Single replacements in a minibinder against a PPM-type phosphatase

The target is a PPM-type phosphatase domain-containing protein from Acidobacteriota.

Target sequence: MLTAHGVTHTGHVRKTNEDTLLVDLDLGLFLVADGMGGHTAGEVAAQLAVDTIQAFVARSQDGDNCTWPFGIDPDSSLAANRLRSAVQLANRRVFRASDSRDEYTGMGSTVVAVLVEDDRMAFAGVGDSRIYAYTEAGFSQLTTDDSWVATVLARDPEVDQTTLATHPMRHVLTNAIGAREETEVEVGERTFAVGDVLLLCSDGLYGGLDDETLAGVMGSMGSGTQVEGAVEQLLGAALDQGGKDNITALLMRRTV

Starting binder sequence: FYALFFLAAYEDALAEGDGSPDEKERILEKQYQKNRKKTDDPEDLQEIKDVYEWLLEEIRKER

The predicted pose of the binder on its target:
Amino acid sequence: MLTAHGVTHTGHVRKTNEDTLLVDLDLGLFLVADGMGGHTAGEVAAQLAVDTIQAFVARSQDGDNCTWPFGIDPDSSLAANRLRSAVQLANRRVFRASDSRDEYTGMGSTVVAVLVEDDRMAFAGVGDSRIYAYTEAGFSQLTTDDSWVATVLARDPEVDQTTLATHPMRHVLTNAIGAREETEVEVGERTFAVGDVLLLCSDGLYGGLDDETLAGVMGSMGSGTQVEGAVEQLLGAALDQGGKDNITALLMRRTV
Amino acid sequence: FYALFFLAAYEDALAEGDGSPDEKERILEKQYQKNRKKTDDPEDLQEIKDVYEWLLEEIRKER
């Protein structure tokens, strides 16, 4: 049985909330998207991405009756191929919408996605929203940020991280939904066992919290803390750190 | 976010160039001017400028 709960909050400073989320227990689909763009265009981009992913996942439940607009990878599972195509389709639709209307020029979104099938899951991320896992192996980040900082660290792991933390480009993304007509999407796969906890979140959540805080709340769910209460703890902690950005958190767990 | 559009446009345009520093600077300047016109937001403009200056310095290191 899957249990999941998500919240999204404008924060204390922003006037609008351009984040969105999806909890779809029937599809086994869970999404967080952080919209970007002027004059509410980010809100449009995020919702279009989520709606497109949900619609494709819904119509691809039977792989034999599905059209694959981006092909399939025979070395990947059905779930991974469904998720990859769904995200690629969302990218194309946001890009085309951005290109076709002046009020949407320059709109885009991050996305993080989990698609659960049986005891396994496929997962993906585009942008700097994140998926974290807490399992018997401990706390880890499953997604890699599409950011300039991540690119620099990949090329030179010895770089002075205090220099990166204050660098003018520290917030620059290297990929997002809608930024290019085509995007490559890396889809991971792994076991999603009973007792495993996933957190999907936007940067408004993790930007003010350290890994110890995230791991502490996710780990407490093994001792009876309910998903709803854990999500509210995370939201409260992020708001207490200033609430400067939109805040979105989605926790999910497999129970017996 | 507009800085990502600029970076993407520059990288795409490089595929048609000869790889020389002079050609890279020409392409970079052209894409910078195109992409800074897409927004009036001061934060977006500053990010585009920061990416421009970083890329220009990288090209100059190749000389």

Nothing here is measured; all structures and outcomes are computed predictions.

The first candidate, L4F, replaces a leucine in the binder's first helix that touches target L173, T174, N175, A176 and A179. Is L4F expected to enhance or reduce affinity?

Prediction: Neither. Phenylalanine meets the same residues, so the ring appears to add little. The starting sequence remains the working design, on which the next replacement is made.

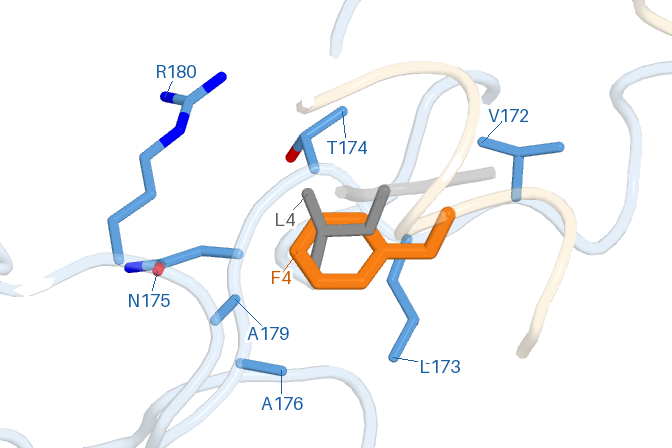
L4F beside target L173 to A176, with the old side chain gray, the new one orange and target residues blue. In every panel, a dashed line is a polar contact in that particular model; the description keeps to bonds found in a majority of the models.

Binder A8, also in the first helix, rests against target R180. How would A8D change engagement with the target?

Prediction: Engagement is about unchanged, and alanine stays. Aspartate forms a salt bridge with target R180 while binder E11 loses its own, so one charge pair may simply substitute for another.

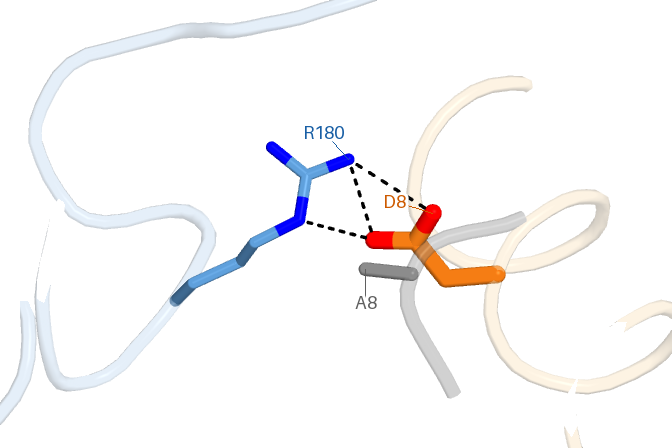
A8D beside target R180.

Binder L4 lies along target L173 to A176 and reaches A179. Does L4T reduce the binder's hold on the target?

Prediction: No, the hold becomes far firmer, and L4T enters the working design. Threonine keeps only target L173 as a partner, but hydrogen-bonds to its backbone. Binder L7 gains contact with target M169 and V172, and binder K38 with target T105. A small hydroxyl-bearing side chain probably suits this site by satisfying a backbone polar group, which the side chains of leucine and phenylalanine cannot do.

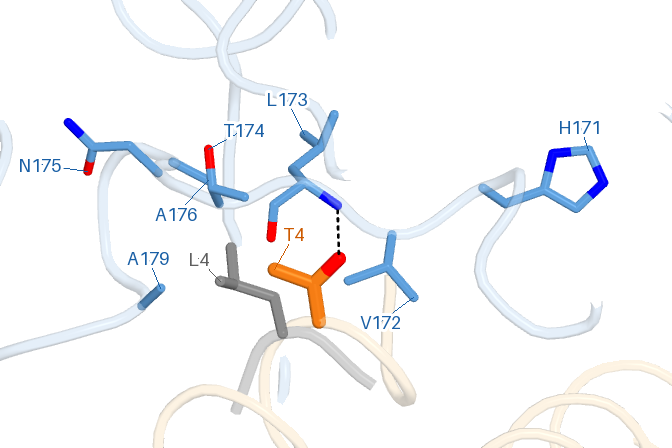
L4T with target H171 to A176 and A179.

With T4 in place, binder A8 still touches target R180. What does A8D do to binding now?

Prediction: It weakens binding greatly and is dropped. Aspartate again pairs with target R180, but binder F1 loses target G106 and M107, and binder Y2 loses target G106. Forming the bridge may pull the start of the binder out of position. A replacement tolerated in one background can be costly in another.

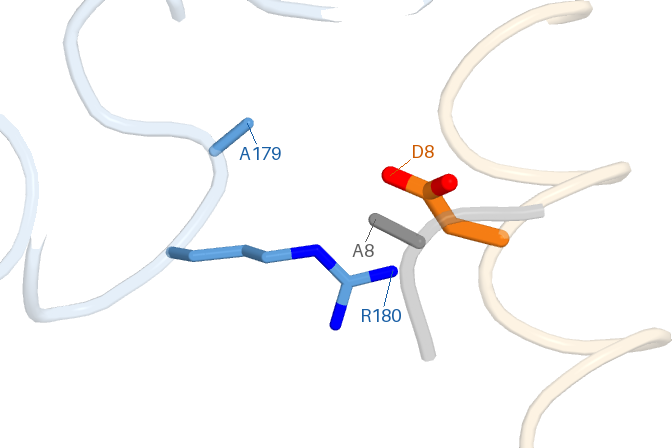
A8D near target A179 and R180.

Binder W54, in the third helix, contacts target W148, H167, P168 and M169, with a hydrogen bond to H167. Does the W54Y variant bind more tightly than the working design?

Prediction: No, binding is essentially unchanged, and tryptophan stays. Tyrosine gives up target W148 and the hydrogen bond but keeps the other contacts, suggesting that a ring against target H167 to M169 is enough.

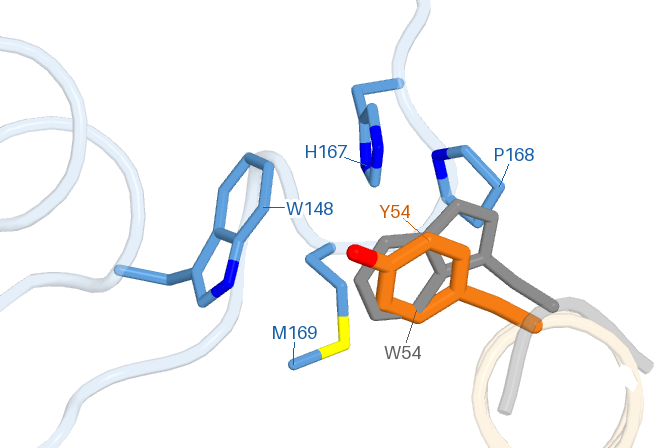
W54Y with target W148, H167, P168 and M169.

Binder V51, in the third helix, sits against target M169. Is the V51W candidate a better, worse or equivalent binder?

Prediction: A far worse binder, so valine stays. The variant cannot be placed reliably on the target, leaving no contacts to interpret. Crowding by the large ring is one possible cause.

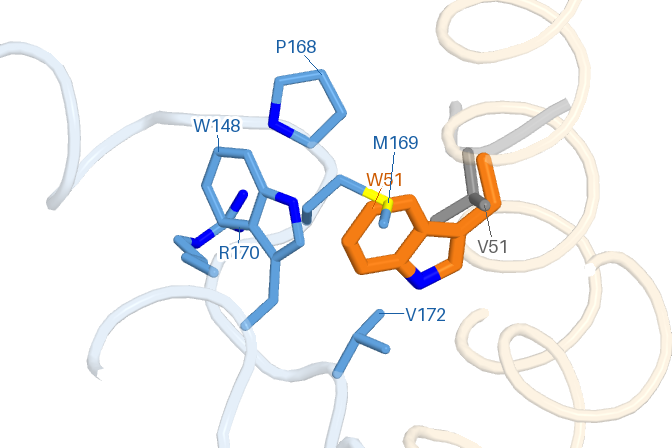
V51W laid onto the earlier design's pose, near target W148, M169 and V172.

Binder Y2, at the start of the first helix, touches target G106. Is Y2K expected to raise or lower affinity?

Prediction: Neither, and tyrosine is retained. Lysine also reaches target G106, so this contact does not seem to require a ring.

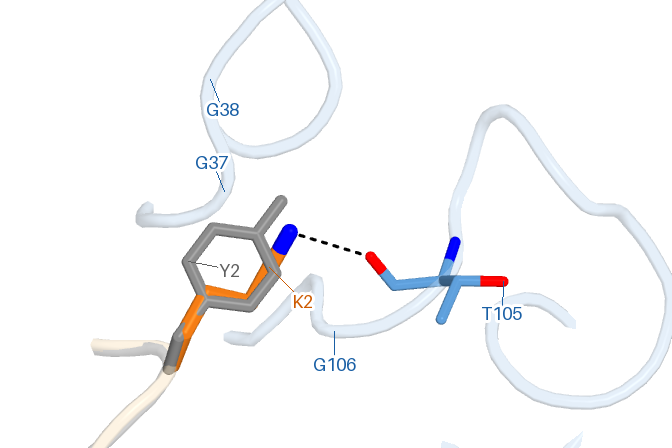
Y2K with target G37, G38, T105 and G106.

Binder F5, in the first helix, meets target G106 and A179. How would F5L alter engagement?

Prediction: It strengthens engagement, and F5L joins L4T in the working design. Leucine has the same partners, so the contacts do not explain the gain. A smaller hydrophobic side chain may settle more easily against these small target residues.

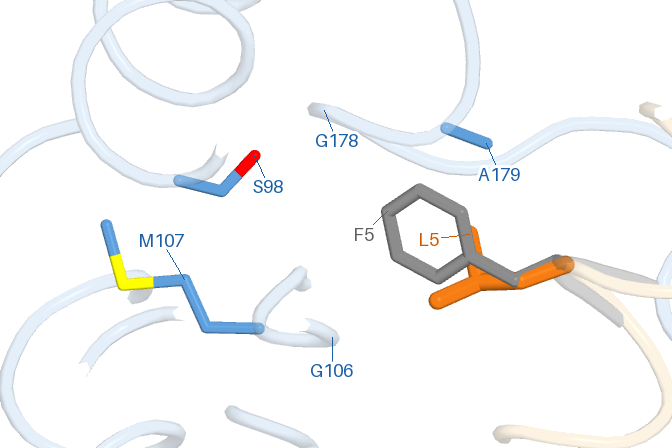
F5L among target G106, M107, G178 and A179.

In this updated design, binder W54 still touches target W148 and H167 to M169, hydrogen-bonding to H167. Does W54Y loosen the hold here?

Prediction: No, the hold is about the same, and the working design stands. Tyrosine again covers target H167 to M169, and the lost hydrogen bond and W148 contact appear dispensable.

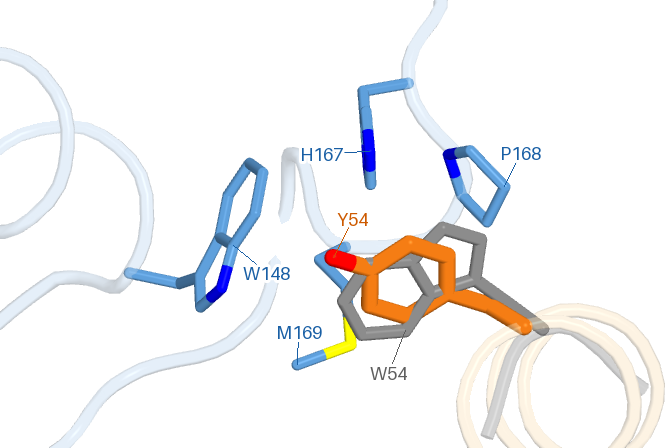
W54Y beside target W148 and H167 to M169.

Binder F1, just ahead of the first helix, nestles among target M36, G106, M107, G108 and A176. What does F1M do to binding?

Prediction: It weakens binding and is set aside. Methionine keeps those partners and adds target A179, but binder L7 loses target M169, binder K38 loses target T105, and binder W54 loses its hydrogen bond. A flat, rigid ring may seat the binder on this glycine-rich surface better than a flexible chain.

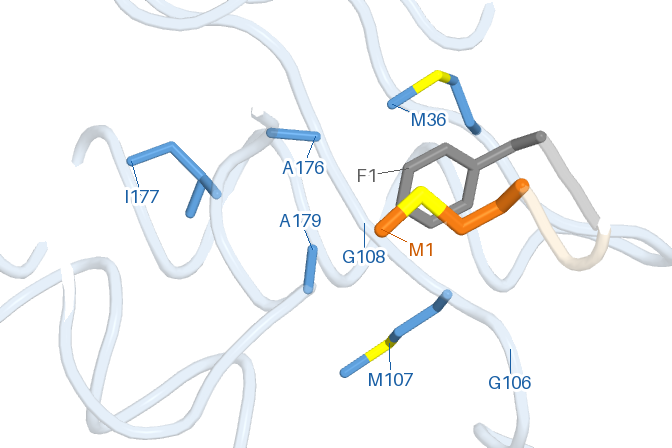
F1M with target M36, G106 to G108, A176 and A179.

Binder V51 still contacts target M169. With L5 now in the binder, does the V51W variant bind more tightly than the working design?

Prediction: No, binding is far weaker, and valine remains. Tryptophan reaches target W148, M169, V172 and T174, but the binder shifts, parting its L7 from target M169 and its D12 from target R180. The ring apparently makes room for itself at the expense of the wider fit.

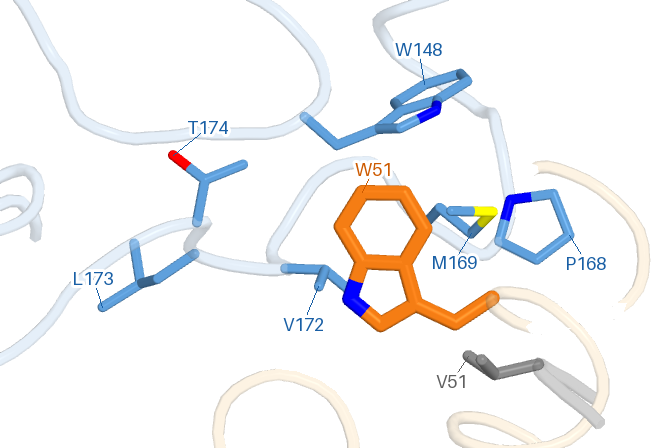
V51W among target W148, M169, V172 and T174.

F1N puts a small polar amide in place of the binder ring that lies against target M36, G106 to G108 and A176. Is this a better, worse or equivalent binder?

Prediction: A worse binder, so phenylalanine stays. Asparagine hydrogen-bonds to the backbone of target H171 but abandons the ring's contacts. Together with F1M, this suggests that the site prefers a broad aromatic face.

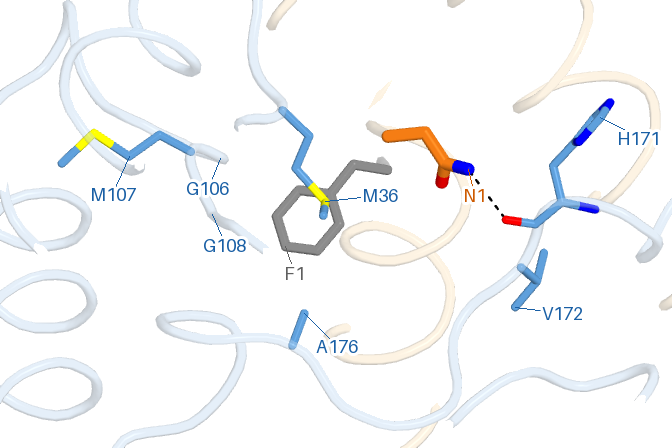
F1N with target M36, G106 to G108 and H171.

V51F places a phenyl ring where the binder's valine meets target M169. Is it expected to enhance or reduce affinity?

Prediction: It reduces affinity sharply and is not kept. Phenylalanine still touches target M169, but binder L7 loses that residue and binder D12 loses target R180. These losses echo V51W, pointing to limited room at position 51.

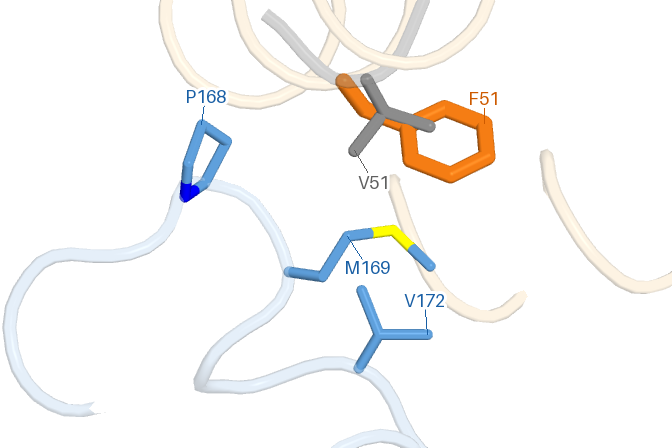
V51F beside target P168, M169 and V172.

Binder L7, in the first helix, leans on target M169 and V172. How would L7V change engagement?

Prediction: It strengthens engagement, and L7V is carried forward with L4T and F5L. Valine keeps both hydrophobic partners, while binder E47 gains contact with target H171. The shorter side chain may let the surfaces draw closer.

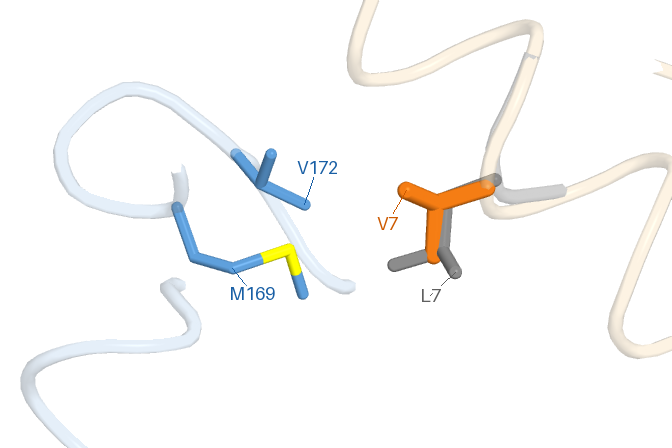
L7V with target M169 and V172.

Binder A3, in the first helix, only grazes target V172. Does A3V reduce the binder's hold?

Prediction: No, the hold is essentially unaffected, and alanine stays. Valine contacts target H171 and V172, but binder E47 loses target H171, so the gain and loss may cancel.

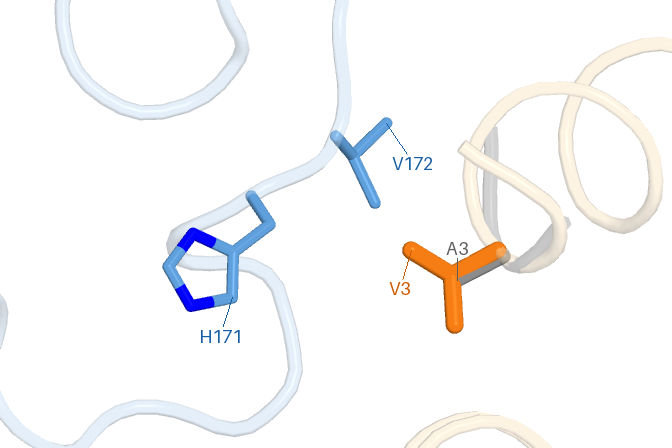
A3V beside target H171 and V172.

Binder W54 retains its contacts with target W148 and H167 to M169, including the hydrogen bond. What does W54Y do to binding alongside binder V7?

Prediction: Nothing notable, so the working design is unchanged. Tyrosine once more touches only target H167 to M169, supporting the inference that either ring serves.

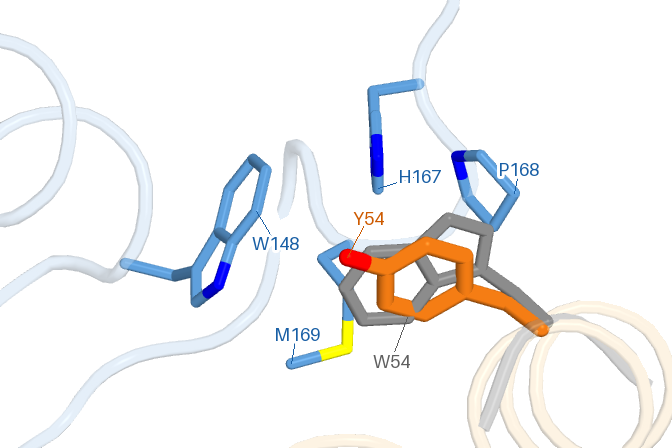
W54Y near target W148, H167, P168 and M169.

A3W puts a large ring where binder A3 just brushes target V172. Does this variant bind more tightly than the working design?

Prediction: No, binding is much the same, and alanine is kept. Tryptophan touches target H171 and V172 and hydrogen-bonds to the H171 backbone, while binder E47 also gains a hydrogen bond to that histidine. The contacts do not explain why these additions bring no benefit.

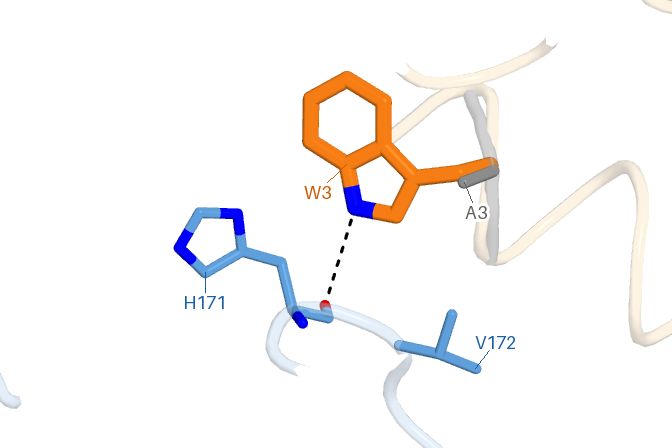
A3W with target H171 and V172.

The best design overall carries L4T, F5L and L7V, and is predicted to bind far better than the start, with a confidently modelled interface.

Final binder sequence: FYATLFVAAYEDALAEGDGSPDEKERILEKQYQKNRKKTDDPEDLQEIKDVYEWLLEEIRKER

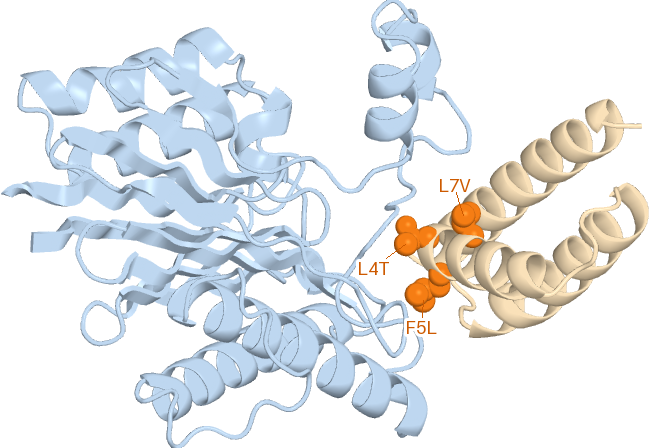
The whole final complex, with the target pale blue, the binder pale orange and side chains that differ from the start as orange spheres.

The predictions favor an interface built on the binder's first residue and first helix, supported by its third helix. They favor phenylalanine at binder position 1, against target M36 and G106 to G108, and threonine at 4, hydrogen-bonded to the backbone of target L173. Modest hydrophobic side chains suit the other close contacts: leucine at 5 against target G106 and A179, valine at 7 against target M169 and V172, and valine at 51 against target M169.

Binder E11 and D12 form salt bridges with target R180 in the final model, though no candidate replaces them. Binder position 54 accepts tryptophan or tyrosine, position 2 tyrosine or lysine, and position 3 small or large hydrophobic residues. The predictions disfavor aromatic bulk at 51, methionine or asparagine at 1, and aspartate at 8 once threonine occupies position 4.